# A helical minibinder on the strands and loop of an *Oenococcus oeni* peptidase

The surface covered by this binder consisted of a patch of β-strands and an adjoining loop, where aromatic and aliphatic side chains lay among polar and acidic ones. It belonged to an ImmA/IrrE family metallo-endopeptidase from *Oenococcus oeni*. All structures and binding outcomes described here were computed, and none was checked by experiment.

Target sequence: MIPTERIEAKYYKYKFHFVSFPEELYFLHGYINGNDIYINKNDSMELQSLTMIHEVVHAECDDGQDLTDHRPIKTGRAEFFADHIASRDVRRYLA

Starting minibinder, 65 residues: MMTIKELAPELLEEALEMVRKGEKITQKDADEVLNKLEKATDNPVEAFNTFLAIMAIVAKELKKQ

Modelled complex:
Amino acid sequence: MIPTERIEAKYYKYKFHFVSFPEELYFLHGYINGNDIYINKNDSMELQSLTMIHEVVHAECDDGQDLTDHRPIKTGRAEFFADHIASRDVRRYLA
Amino acid sequence: MMTIKELAPELLEEALEMVRKGEKITQKDADEVLNKLEKATDNPVEAFNTFLAIMAIVAKELKKQ
Repeated sequence: MIPTERIEAKYYKYKFHFVSFPEELYFLHGYINGNDIYINKNDSMELQSLTMIHEVVHAECDDGQDLTDHRPIKTGRAEFFADHIASRDVRRYLA
Repeated sequence: MMTIKELAPELLEEALEMVRKGEKITQKDADEVLNKLEKATDNPVEAFNTFLAIMAIVAKELKKQ
């Protein structure tokens, strides 16, 4: 299986949707709403894999807290943490 | 209940009005737009594609400011 399929199988509770993001949103690589995770299909396989894990980390860090239904505040520390974990873990799938 | 084709122009105009007034569009504002689109259809990809189209137009307008 390719890396993105392996990640999809590991995190099977989420629905991953690969969708073209418009050029105006060049800085946006993924978006999560509930259990639906949207990934820019125009990104490289490596970036897609990183983004998938990044969004899962956001969902799981909010899951089991009172903020899971609307995630009212995301801080810079939350983004830093998600990037750190995703960068560490994505290597399992890219090997 | 409005369809996504009826709702999308209204959401777009609301967002453009915020940009023209210099108001900040937050992550919460973006989440609210997507949630409204999702309620107007049973196809989440259709809702997300419409959301992306709105956000792309808003991003283009922000660059003009």

The target's strands presented His17, Val19, Tyr31, Asn33, Asp36 and Tyr38, and its loop added Ser20, Phe21, Pro22, Glu24 and Leu25. The binder met them with helices 2 and 3. Each candidate was made from, and compared with, the best design so far, called the parent sequence.

## The middle of helix 3

L52P was predicted to weaken binding severely. The binder's Leu52 had rested against the target's Phe21 and Pro22, and with proline the binder could not be placed reliably. Proline probably both shortened this nonpolar contact and disturbed the helix, since it cannot donate a backbone hydrogen bond.

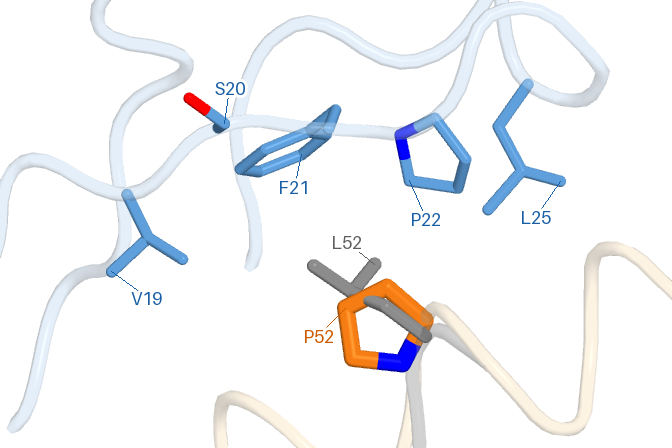
L52P laid onto the parent's pose, with the old side chain gray, the new one orange and target residues, including Phe21 and Pro22, blue. Throughout, dashed lines are the polar contacts of just the one model drawn; the text counts only contacts that most of the models share.

The predicted effect of D31I/F48I/M55I/A56R was strongly negative. In the parent, Asp31 had hydrogen-bonded to target Tyr31, while Phe48 touched target Phe21, Tyr31 and Tyr38. Along the target loop, Met55 had met Leu25, and Ala56 had met Pro22 and Glu24. No dependable binding mode remained. The loss of a polar group, the loss of a ring or crowding by arginine could each have contributed.

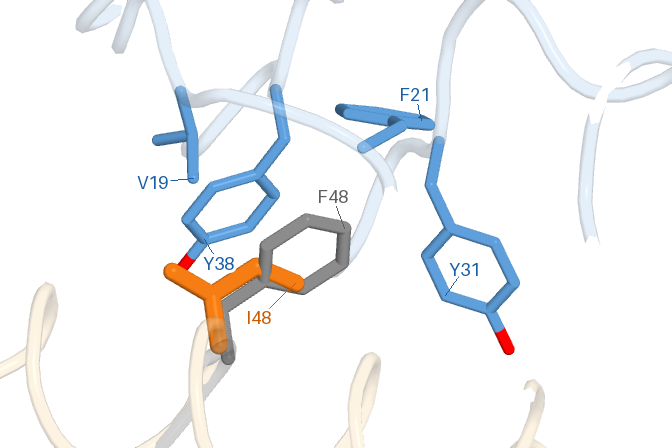
F48I laid onto the parent's pose, beside target Val19, Phe21, Tyr31 and Tyr38.

## Helix 1 and the contacts around target Tyr31

E10V was predicted to strengthen binding, and this candidate became the parent sequence. Neither glutamate nor valine at this helix 1 position made lasting contact with the target, so the contacts did not explain the gain.

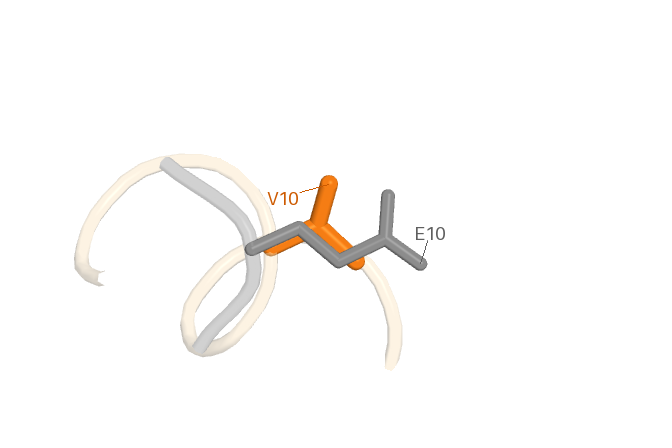
E10V, with no target residue near enough to draw.

F51L left predicted binding about level and was not kept. Leucine lay against target Tyr31 from helix 3, as phenylalanine had, although a hydrogen bond from binder Glu38 to target Tyr38 was lost. A sizeable nonpolar side chain apparently sufficed here, even without a ring.

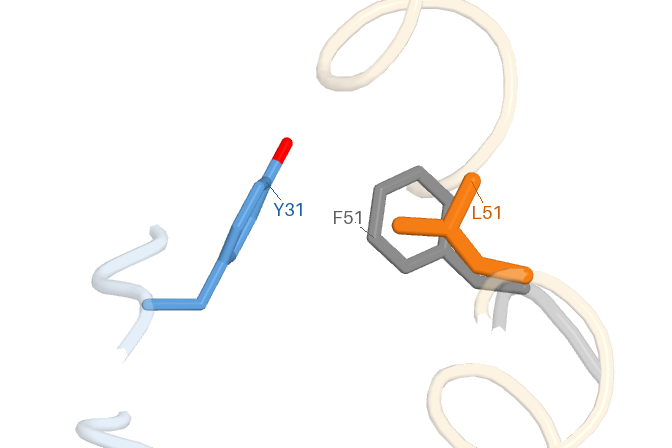
F51L beside target Tyr31.

For L34G, the predicted effect was large and negative. Leu34 on helix 2 had covered target Tyr31 and Asn33, and the glycine candidate found no convincing fit. Removing the side chain probably left a hollow beside the tyrosine, and glycine's flexibility may also have loosened the helix.

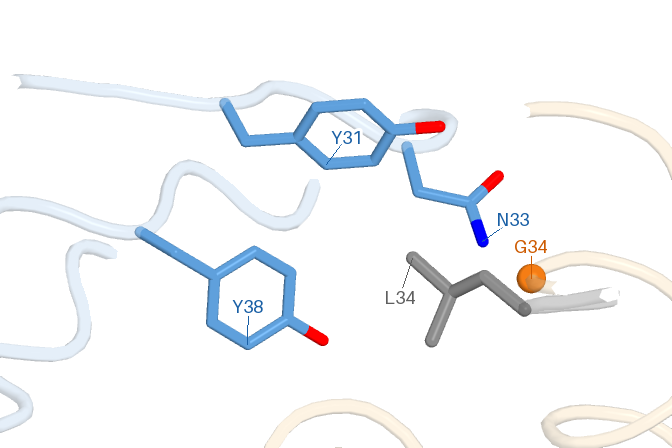
L34G with target Tyr31, Asn33 and Tyr38.

## The face opposite target Tyr38

P44V had a positive predicted effect and was carried forward. Both proline and valine, early in helix 3, only grazed target His17, Asp36 and Tyr38. The contacts therefore offered no clear reason for the improvement.

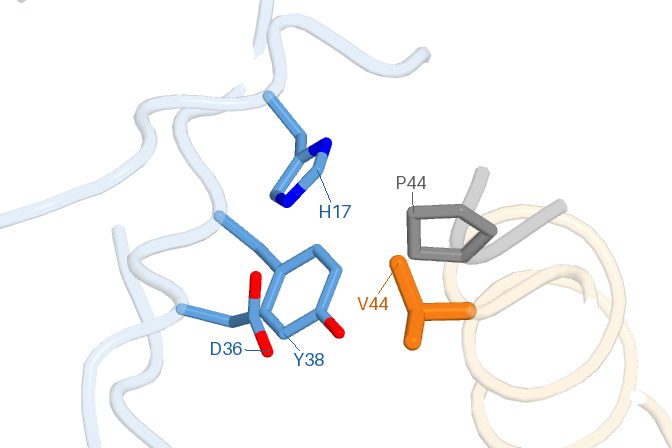
P44V near target His17, Asp36 and Tyr38.

The candidate F48L/M55Y/A56N/A59I was predicted to weaken binding greatly. Binder Phe48 had been seated among target Val19, Phe21, Tyr31 and Tyr38. Met55 and Ala56 had lain against the target loop, where Ala59 brushed Glu24 and Leu25. The candidate had no reliable placement, perhaps because it shrank the central side chain while enlarging three that faced the loop, but no single swap could be blamed.

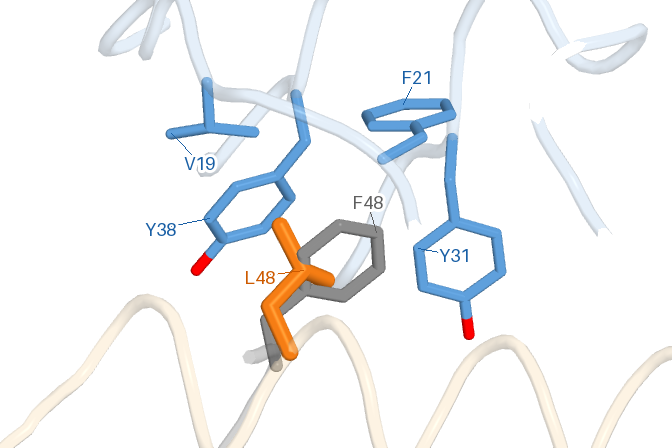
F48L among target Val19, Phe21, Tyr31 and Tyr38.

Together, M1S/L34M/E38A/V44P were predicted to strengthen binding, and all four entered the parent sequence. Met34 kept leucine's contacts with target Tyr31 and Asn33 and also reached Tyr38. The restored Pro44 now sat firmly against target His17, Asp36 and Tyr38, with a backbone hydrogen bond to Tyr38. Position 1 formed no steady contact before or after.

Ala38 only skimmed target Asn33, giving up glutamate's hydrogen bond to it, but the swap also removed a negative charge near target Asp36. Hydrogen bonds to target Tyr31 from Gln27 and the Asp31 backbone were lost as well. Relief of charge repulsion and closer packing may have outweighed these losses, although the four swaps shared one result.

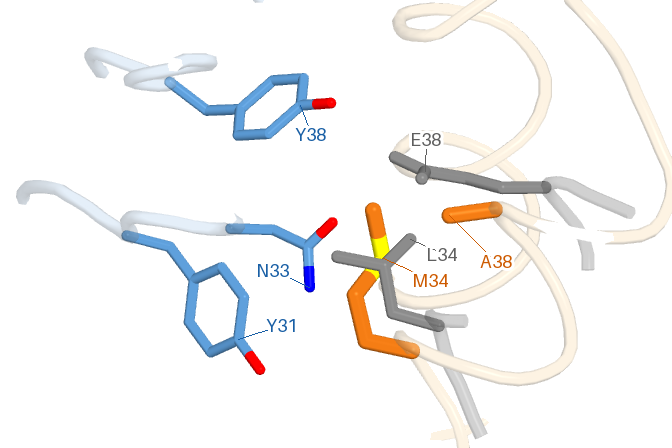
L34M and E38A with target Tyr31, Asn33 and Tyr38.

## The rim and the scaffold behind it

A30G was neutral in prediction, and the parent stayed as it was. Either residue made only glancing contact with target Tyr31, which suggested that, unlike position 34, this helix 2 site had little packing to lose.

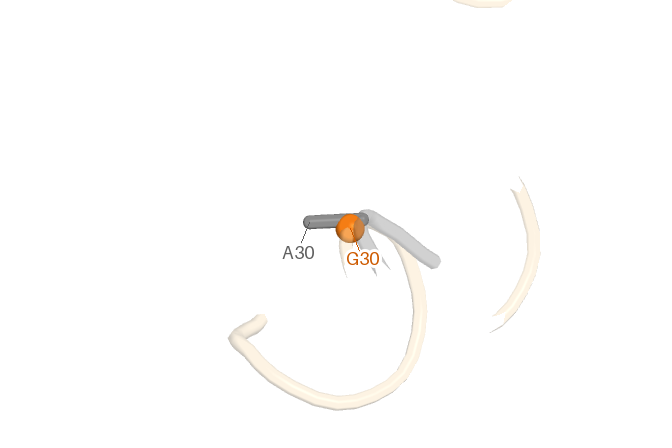
A30G, with no target residue close enough to appear.

With V10I, predicted binding hardly moved, so valine stayed. The two similar, β-branched side chains both lacked a steady partner on the target.

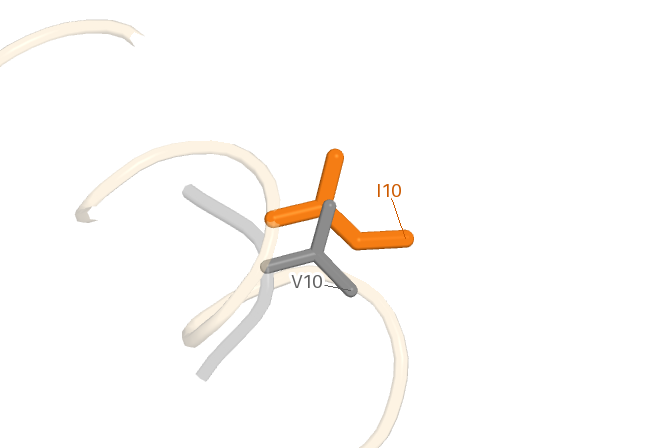
V10I, with no target residue within drawing range.

K24P made no appreciable difference to predicted binding and was set aside. Neither residue engaged the target consistently. Proline was presumably easier to accommodate in this binder loop than in the middle of helix 3.

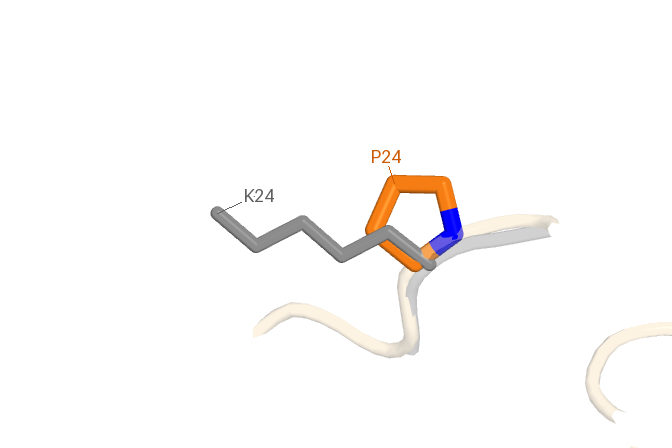
K24P, with no target residue close enough to show.

## Helices 2 and 3 across the strands and loop

N35T/P44Y/F48V/F51Y had a sharply negative predicted effect. In the parent, Asn35 had hydrogen-bonded to target Asn33, Pro44 had fitted against target His17, Asp36 and Tyr38, and Phe48 and Phe51 had both touched target Tyr31. No trustworthy complex emerged. Tyrosine may have been too large at 44, or valine too short to span the target's aromatic rings from 48, but these effects were not separated.

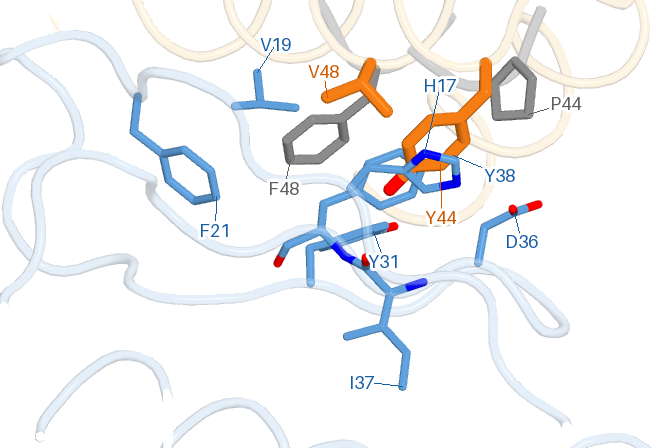
P44Y and F48V laid onto the parent's pose, with target residues including His17, Phe21, Tyr31, Asp36 and Tyr38.

A38S was predicted neither to strengthen nor to weaken binding noticeably, and alanine was retained. Serine, like alanine, just reached target Asn33. The tie suggested that either small, uncharged residue suited this spot near target Asp36.

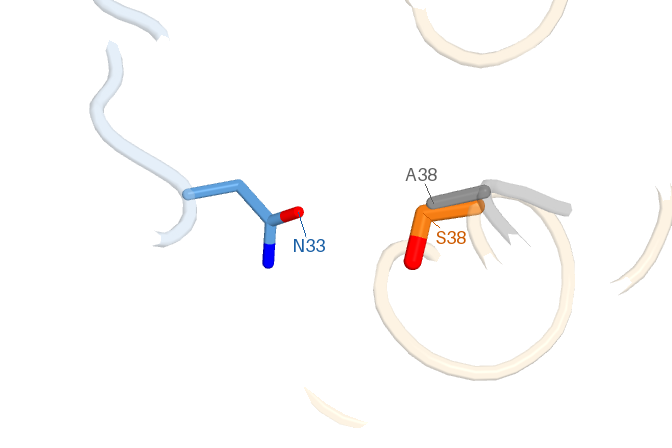
A38S beside target Asn33.

The predicted effect of K63A was negligible, and it was not adopted. Near the end of helix 3, neither lysine nor alanine held a contact with the target, so the charge appeared dispensable.

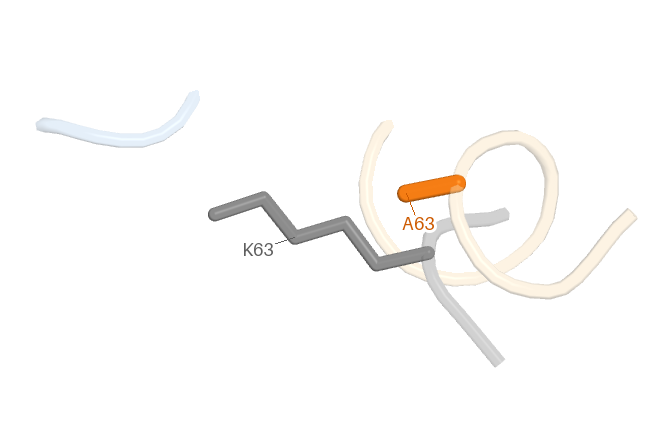
K63A, with no target residue near enough to include.

L52Y was predicted to weaken binding by a wide margin. Where Leu52 had fitted against target Phe21 and Pro22, tyrosine left the binder without a well-defined position. Its long, rigid, polar-tipped side chain probably fitted poorly. Together with the proline result, this implied a site sensitive to shape.

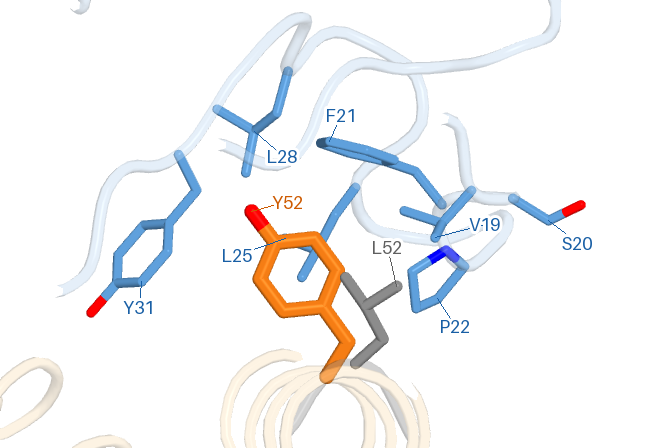
L52Y laid onto the parent's pose, with target residues including Phe21, Pro22, Leu25 and Tyr31.

M34L left predicted binding essentially unchanged, and methionine remained. Leucine kept target Tyr31 and Asn33 but lost Tyr38, while the hydrogen bonds from Gln27 and the Asp31 backbone to target Tyr31 returned. The two arrangements seemed to balance, making methionine alone an unlikely source of the earlier four-swap gain.

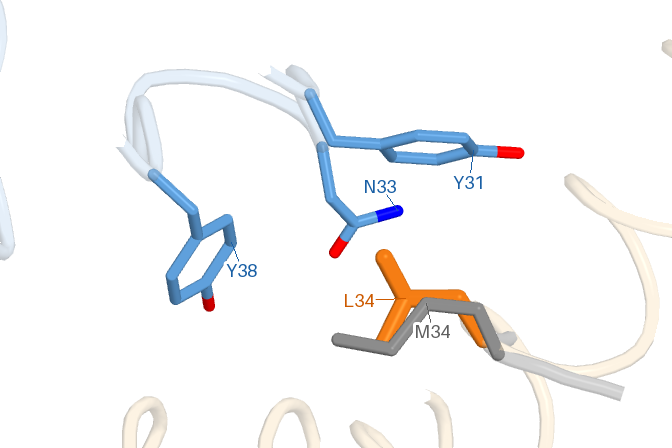
M34L with target Tyr31, Asn33 and Tyr38.

For M34L/F48M/M55Q/A56V, the predicted effect was roughly neutral, and the parent was kept. Leu34 again gave up target Tyr38, and the same two hydrogen bonds reappeared. Met48 lost target Val19 but still touched Phe21, Tyr31 and Tyr38. On the target loop, Gln55 preserved the contact with Leu25, and Val56 added Leu25 to Pro22 and Glu24. Long, flexible methionine could apparently replace the ring at 48, at least alongside these swaps.

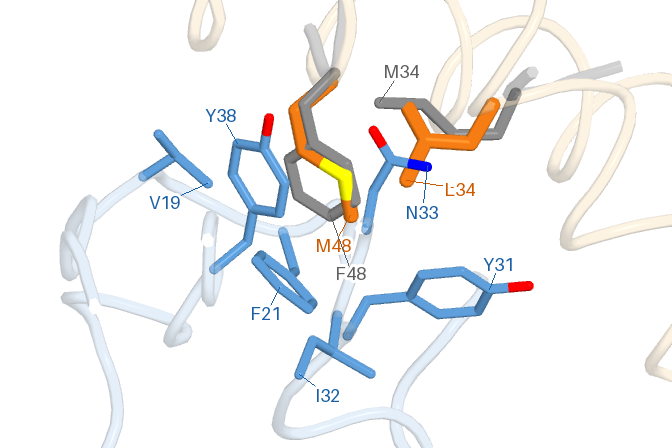
F48M and M34L with target residues including Val19, Phe21, Tyr31, Asn33 and Tyr38.

## The interface as a whole

The best design carried M1S/E10V/L34M/E38A, with position 44 back at its original proline. It was predicted to bind far better than the starting design, through a confidently modelled interface.

Final sequence: SMTIKELAPVLLEEALEMVRKGEKITQKDADEVMNKLAKATDNPVEAFNTFLAIMAIVAKELKKQ

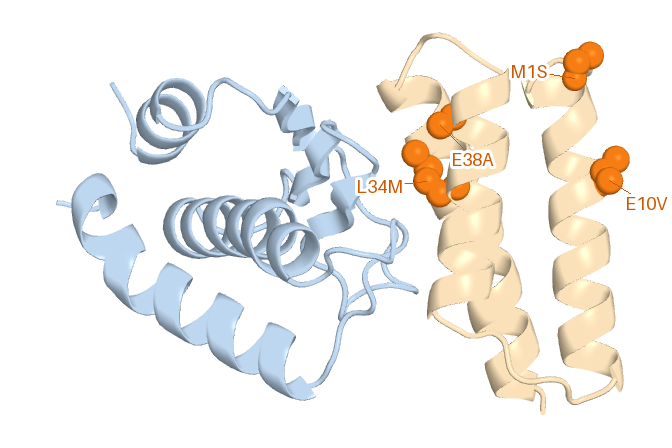
The final complex, with the target pale blue, the binder pale orange and the side chains that differ from the start as orange spheres.

The predictions favored a nonpolar helical face over the target's Phe21, Tyr31 and Tyr38. On the binder, this meant leucine or methionine at 34, phenylalanine or leucine at 51, leucine at 52, and phenylalanine at 48, where methionine was tolerated in one combination. Pro44 and Val45 covered target His17, although valine had been preferred at 44 in an earlier parent, and Met55 and Ala56 covered the loop. The best design also kept hydrogen bonds from Asp31 and Asn35 to target Tyr31 and Asn33, respectively, and a salt bridge from Lys60 to target Glu24, none of them tested alone.

A small, uncharged residue at 38 appeared suitable near target Asp36, and valine or isoleucine at 10 was favored for reasons the contacts did not reveal. The predictions argued against glycine at 34 and against proline or tyrosine at 52. They also disfavored every candidate with isoleucine, leucine or valine at 48, though each of those carried other swaps too.